# Side-chain requirements for a minibinder against a beta-hydroxyacyl-ACP dehydratase

The target is the beta-hydroxyacyl-ACP dehydratase of *Galdieria yellowstonensis*: MSGQGGVVRAFPSLWRKHILVNRPWLLKSQDQLWIDYEQSSCHLVKEIEPTCSCFQGHFPNNPIFPGVLLLELQFQTAAIYALHISEQQQQQQQLFYLDVPTLKTCRFRQLVKPLDKLDIVGKALDSKTNSESLNHPQTRWNFQATISRHSKIVAESSFVVTIVPQDSLPRTQENRARTL

The starting binder is a 93-residue miniprotein: SEEERRERRELIREAVRLLREIRRRNRELYEFAELILRTARIIDRTYPDKDRARKVLEGVRDYFREIARRLREPVPPPSSPGESMYYLFVKLD

Backbone model:
Amino acid sequence: MSGQGGVVRAFPSLWRKHILVNRPWLLKSQDQLWIDYEQSSCHLVKEIEPTCSCFQGHFPNNPIFPGVLLLELQFQTAAIYALHISEQQQQQQQLFYLDVPTLKTCRFRQLVKPLDKLDIVGKALDSKTNSESLNHPQTRWNFQATISRHSKIVAESSFVVTIVPQDSLPRTQENRARTL
Amino acid sequence: SEEERRERRELIREAVRLLREIRRRNRELYEFAELILRTARIIDRTYPDKDRARKVLEGVRDYFREIARRLREPVPPPSSPGESMYYLFVKLD
């Protein structure tokens, strides 16, 4: 059982219910996903489909996957780890949402093109739970994330993800979190 | 400054309006466009370099203008991207 007890294969759709403002576009059922408890990480494997609509107008005869979507892949992969840990720490079924991430660093090293097979890894560096509310703790997670292709880094970032119990927000703040 | 904040708000309002048009015409493209805008809003709100963050928003607005135009009247694509759309893909660091 070496290593297998620390790694869980899963389906991205299991965490869609927690993303209240955006749909988990990048976390399709065919994407491969693993959670590694020993590394405190989530690993998503995604192949860039040549038929992806994001290539329309982007660019003529030179399809390039948008860099902001590479950043979103990193956010959503990291968020899955944070959401999963938050679910396991609650004894009752609780809905969470992602507060707006805080981006610290971001670098795009290589262009991503159709048919590229990407390894996206979000690694939790630490987390802190704010217990100002007796019943509704919020957890801030510091992440380092990377996207690799054939073992070479194509993008990287660091950011904070905050996981908030859905029932701990006033309705006006919840509505703002859901708007673009 | 107040002018910079107003310009940012106007960029976002236009992007949201264009996104609604894209939604009506192509659902799959809308889903990508929504994520692009959502991520650009994170950059706008939190990235320390405000000038680069604003250029990302300008790139989003210009990209949405182009894809909305193409959905209405398909014409030959431009020969190269504008500088603002380049920030959408390459220059954030």

The binder's second helix runs from target S53, across the helical residues V68, L69, L71 and E72, to the strand containing L103. Its third and fourth helices lie near the target loop G57–P60. All structures and binding outcomes here are predictions, unsupported by any affinity measurement. Mutations are always in the binder, and each design is compared with its parent, the best sequence up to that point.

## The second helix and its flanking contacts

R27M/Y47N/P77L replaces binder Y47, which rests on target L103, P77, which meets target P60, and R27, which has no stable partner. Predicted binding is far weaker, and the model cannot place the binder reliably. Losing two nonpolar contacts at once may be responsible.

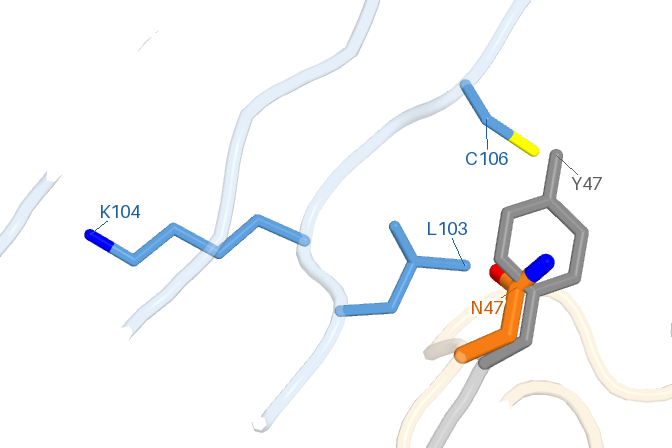
Y47N beside target L103, K104 and C106, with the old side chain gray, the new one orange and target residues blue. In every panel, a dashed line is a polar contact in that particular model; the description keeps to bonds found in a majority of the models.

In E34K/L35K, lysines replace E34, next to target L180, and L35, which lies against target L26 and E72. The pair is expected to hurt severely, and no dependable binding mode emerges. Although E72 offers an opposite charge, lysine probably suits the partly hydrophobic site at 35 poorly.

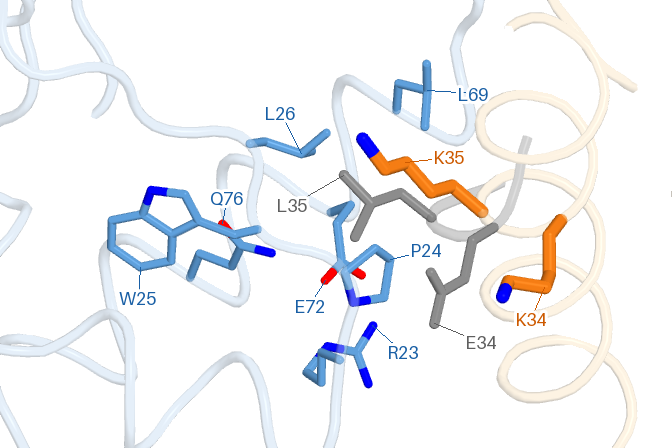
L35K and E34K with target R23, L26, L69 and E72.

R27P/F32V/Y47I alters the unengaged R27, the F32 ring that spans target C52, S53, C54 and L69, and Y47 on target L103. This design underperforms in silico. I47 still reaches L103, but V32 retains only C54. Reduced coverage could explain the loss, as could a proline disturbing the helix.

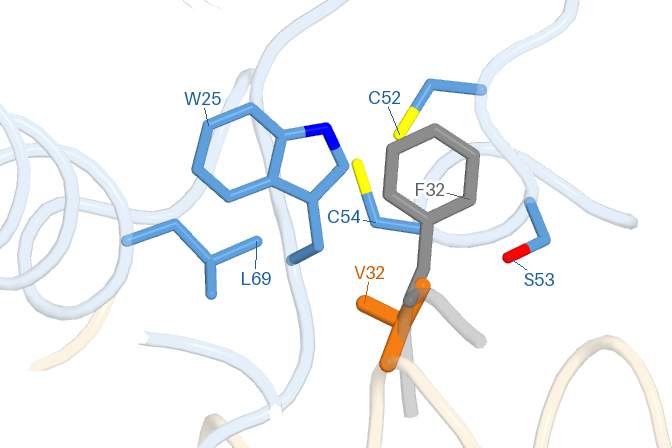
F32V with target C52, S53, C54 and L69.

## Around the target's S53–H58 segment

L29F/L88I/L92H exchanges three leucines. L29 touches target S53 and Q56, L88 makes backbone hydrogen bonds with target G67 and V68, and L92 covers target C106 and F108. The combination is computed to be unfavorable. F29 keeps only Q56, I88 disengages and H92 merely grazes F108, so the cost may be shared among all three sites.

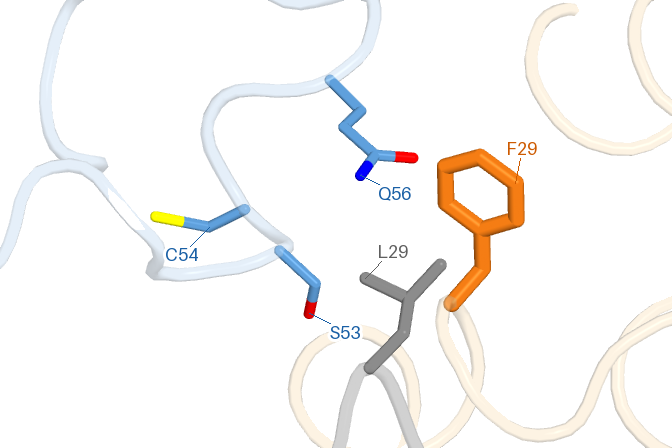
L29F with target S53, C54 and Q56.

F32T/Y86F/L92M replaces F32 on target C52–C54 and L69, Y86, which has no consistent contact, and L92 on target C106 and F108. It outperforms the start in silico and becomes the parent. M92 preserves the leucine's contacts and F86 adds none, while T32 touches C54 and hydrogen-bonds to S53. Valine is similar in size but cannot form that bond, making the hydroxyl a plausible, though not isolated, source of the gain.

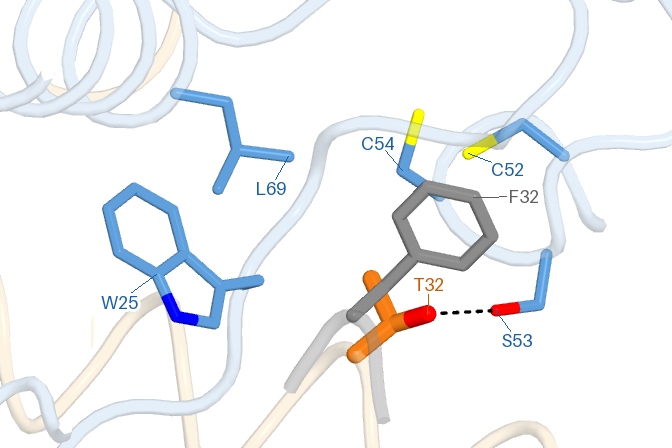
F32T with target C52, S53, C54 and L69.

Binder Y63 hydrogen-bonds to the backbone of target C54 and leans on target H58, while V90 touches target L111. With Y63F/V90L, predicted binding is weaker. L90 stays on L111 and F63 contacts C54, G57 and H58, but the hydrogen bond is gone. Nonpolar contact appears to be an inadequate replacement for it.

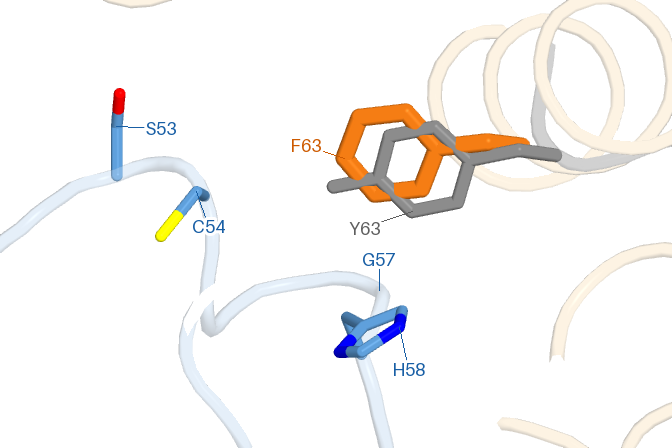
Y63F with target S53, C54, G57 and H58.

L35I/Y63I changes the same tyrosine along with L35, now bordered by target R23, L26, L69 and E72. The design underperforms by a wide margin in silico. I63 touches G57 and H58 without hydrogen bonding, and I35 trades R23 and L26 for target W25. Binder R38 also ends up near target R23, so charge repulsion may compound the altered fit.

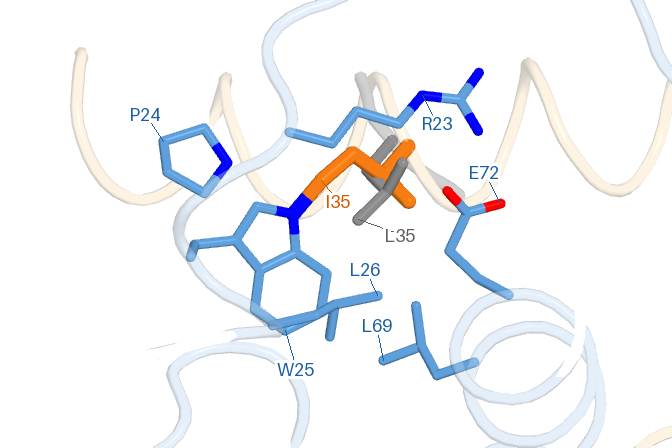
L35I with target R23, W25, L26, L69 and E72.

## The target strand and the binder's outer contacts

Y47F/V90L removes the hydroxyl from Y47, which lies along target L103, K104 and T105, and again enlarges V90 beside target L111. These mutations are expected to help, and both are carried forward. The two positions keep their partners, while binder L29 gains target Q56 and R38 bonds to the backbone of target R178. Since V90L also appears in a weaker design, F47 is the likelier contributor, perhaps because it avoids burying an unpaired hydroxyl.

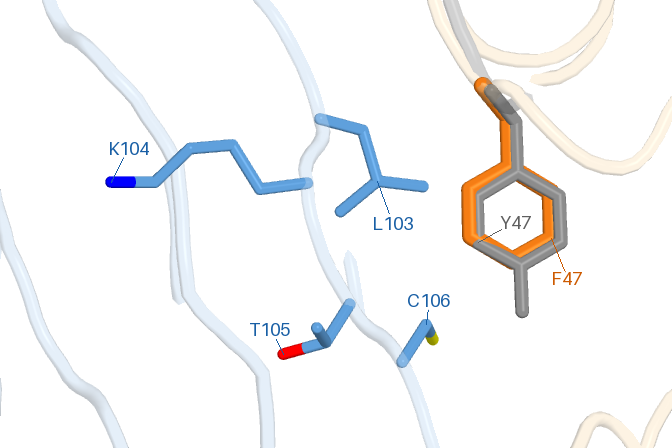
Y47F with target L103, K104, T105 and C106.

L29Y/R38Y/F47H targets L29 on target S53 and Q56, F47 on the strand, and R38, which hydrogen-bonds to target N22, R178 and T179. The result is computed to be strongly unfavorable. Y29 adds a bond to Q56 and Y38 bonds to N22 and R23, but the links from 38 to R178 and T179 vanish, and H47 reaches only L103. The new polar contacts seemingly fail to repay those losses.

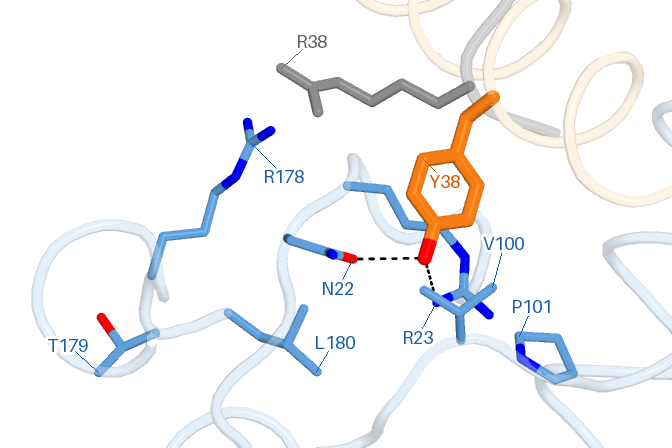
R38Y with target N22, R23, R178, T179 and L180.

E34D/F89E shortens E34, beside target L180, and puts a charge in place of F89, which contacts target H58, P66, G67 and V68. Predicted binding is essentially unchanged, and the parent is retained. Neither new residue holds a contact, suggesting that even the well-connected F89 contributes little on balance.

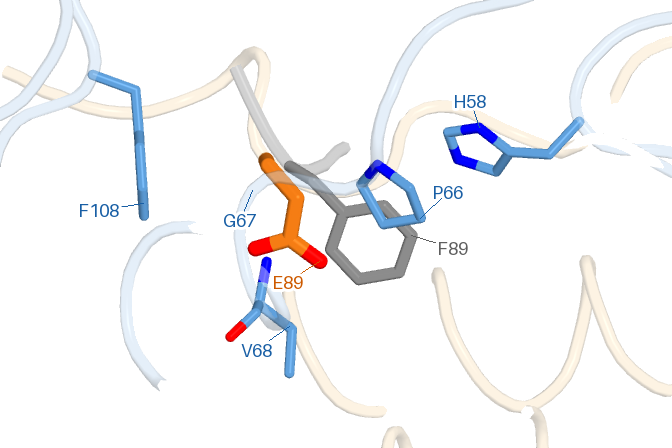
F89E with target H58, P66, G67 and V68.

L29I/P48F/F86D involves L29 on target S53 and Q56, P48 at the fringe of target L103 and K104, and F86, which now rests on target F59. A large drop in predicted binding follows. I29 loses S53, D86 leaves F59 and F48 only brushes K104. Binder R38 and Y63 also lose their bonds to the backbones of target R178 and Q56, respectively, so the damage probably extends beyond the mutated sites.

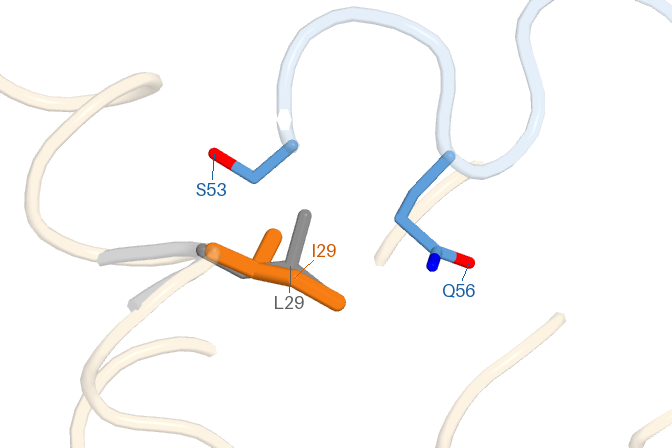
L29I with target S53 and Q56.

## The central helical surface

T39F/T46V/F47I replaces the strand-facing F47 and two threonines. T39 touches target V68 and hydrogen-bonds to target E72, while T46 touches target T102 and bonds to the backbone of L103. The design falls far below its parent in silico, with no trustworthy placement on the target. Phenylalanine may be too large for position 39, and valine has no hydroxyl to offer the strand.

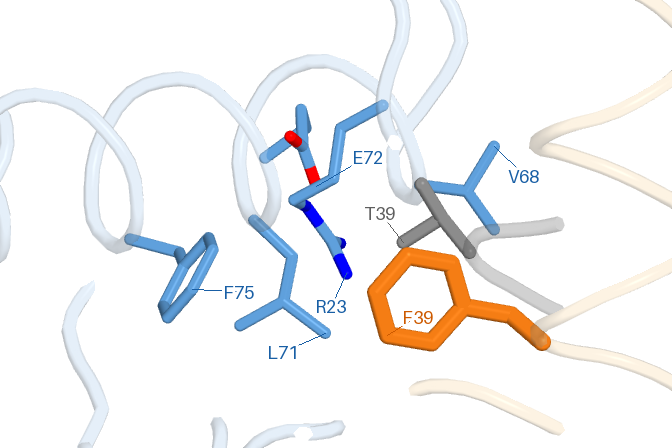
T39F with target V68, L71, E72 and F75.

T39V/T46S/R52K changes the same threonines, together with R52, which just reaches target C106. Predicted binding is stronger, making this the new parent. V39 sits against V68 and E72 without a hydrogen bond, S46 keeps both T102 and the bond to L103, and K52 has no lasting contact. Binder I36 also regains target V68. A compact residue at 39 and a hydroxyl at 46 thus appear sufficient, although the gain cannot be assigned to one mutation.

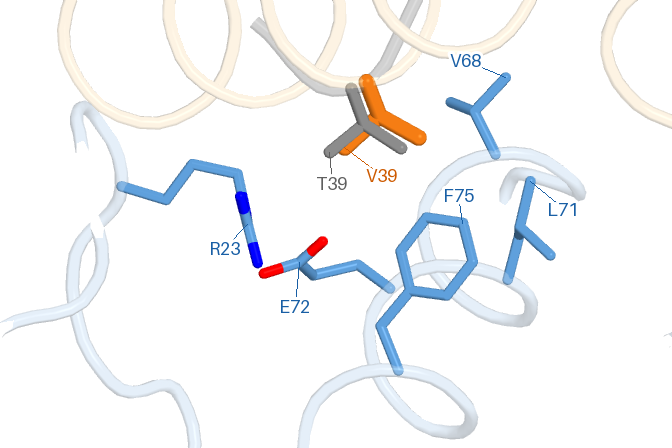
T39V with target V68, L71, E72 and F75.

I12L/I43M/P48L alters the noncontacting I12, I43 on target L71 and L103, and the marginal P48 near target L103 and K104. The set is expected to hurt. M43 exchanges L103 for F108, and neither leucine engages the target. Binder L35 and R38 stop packing against target R23, though R38 stays close enough to repel it, which may indicate a shifted helix.

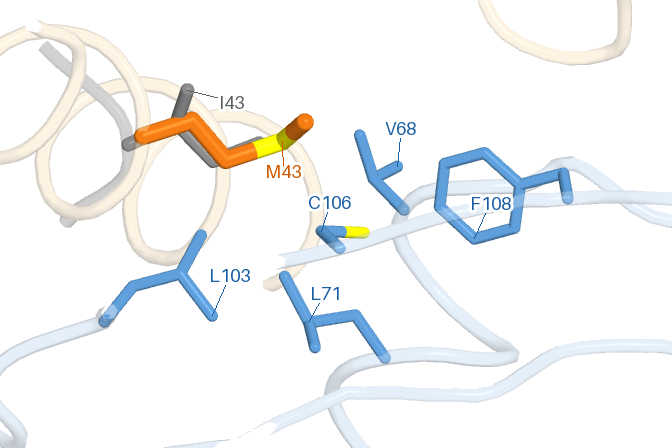
I43M with target V68, L71, L103 and F108.

## The ends and middle of the second helix

E28S/F47Y shortens E28, which touches target S53, and restores the hydroxyl to F47, now spanning target L103–C106. Predicted binding is much weaker, and the binder's position becomes uncertain. This agrees with a preference for phenylalanine at 47, but earlier parents dock with tyrosine there, so E28S may matter as well.

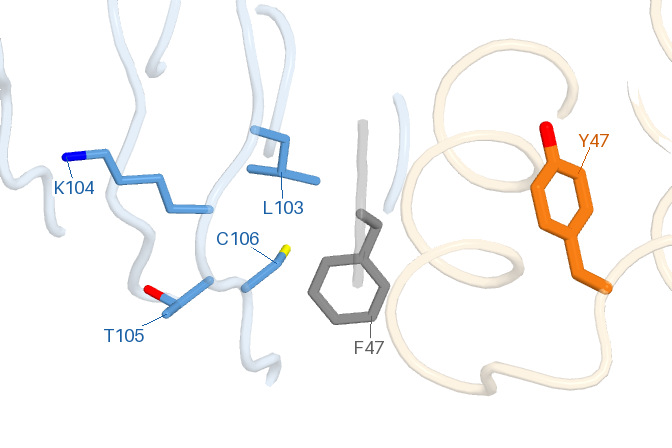
F47Y laid onto the parent's pose, with target L103, K104, T105 and C106.

E28W/Y63G/L90W replaces E28 on target S53, L90 at the edge of target F108, and Y63, which touches target H58 and bonds to the backbones of C54 and Q56. It is computed to be highly unfavorable. W28 engages S53 and Q56, and W90 covers C106 and F108, yet G63 contacts nothing. Losing the tyrosine, with a glycine that may loosen the helix, probably outweighs the added surface.

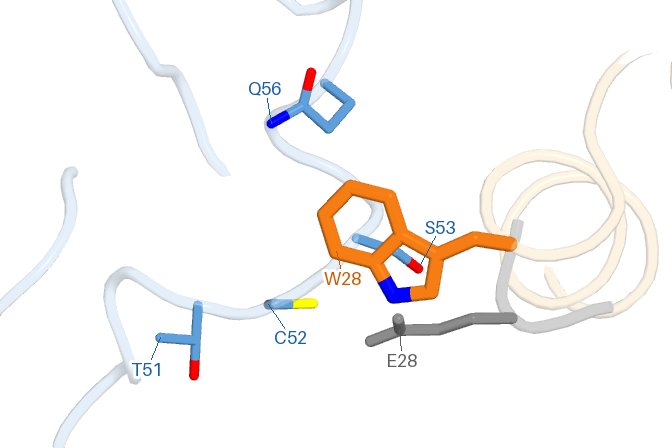
E28W with target T51, C52, S53 and Q56.

E34I/I36L/L90M changes I36, on target V68 and L69, and E34 and L90, which skim target R178 and F108, respectively. The design performs on a par with its parent in silico and is not adopted. L36 adds target P66, I34 meets L180 and M90 meets L111, but these extra contacts bring no evident benefit.

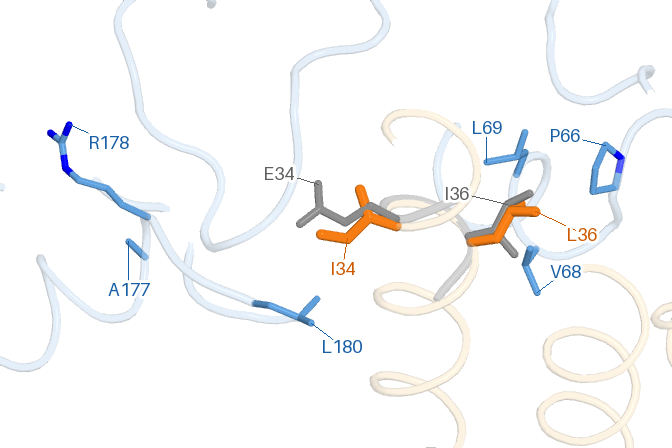
I36L and E34I with target P66, V68, L69, R178 and L180.

## The resulting interface

The best design carries F32T/T39V/T46S/Y47F/R52K/Y86F/V90L/L92M. It far outperforms the start in silico, with a confidently predicted interface: SEEERRERRELIREAVRLLREIRRRNRELYETAELILRVARIIDRSFPDKDKARKVLEGVRDYFREIARRLREPVPPPSSPGESMFYLFLKMD

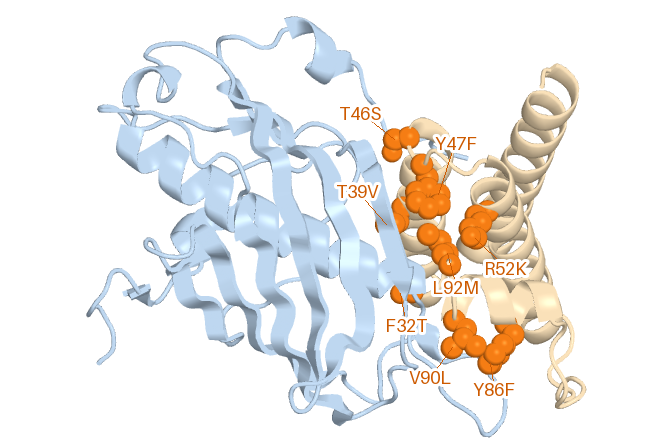
The final complex, with the target pale blue, the binder pale orange and side chains that differ from the start as orange spheres.

Because mutations are made in groups, preferences at single positions remain inferences. The predictions favor a second helix with a fitted aliphatic face: L35 against target L26 and L69, I36 and a compact V39 over target V68, I42 against target F75 and P101, and I43 against target L71 and L103. At the end of this helix, they favor phenylalanine at 47 along target L103–C106.

Polar anchors surround that face. The favored arrangement has T32 bonding to target S53, R38 to the backbone of target N22, a small hydroxyl residue at 46 to the backbone of target L103, and Y63 to the backbones of target C54 and Q56. Binder E28 and L29 support the contact with S53, whereas positions 34 and 89 appear tolerant.

The predictions argue against lysine or isoleucine at 35, bulk at 39, polar or aliphatic replacements for the ring at 47, and any loss of the Y63 hydroxyl. Extra contact area at the periphery is not expected to compensate for giving up these features.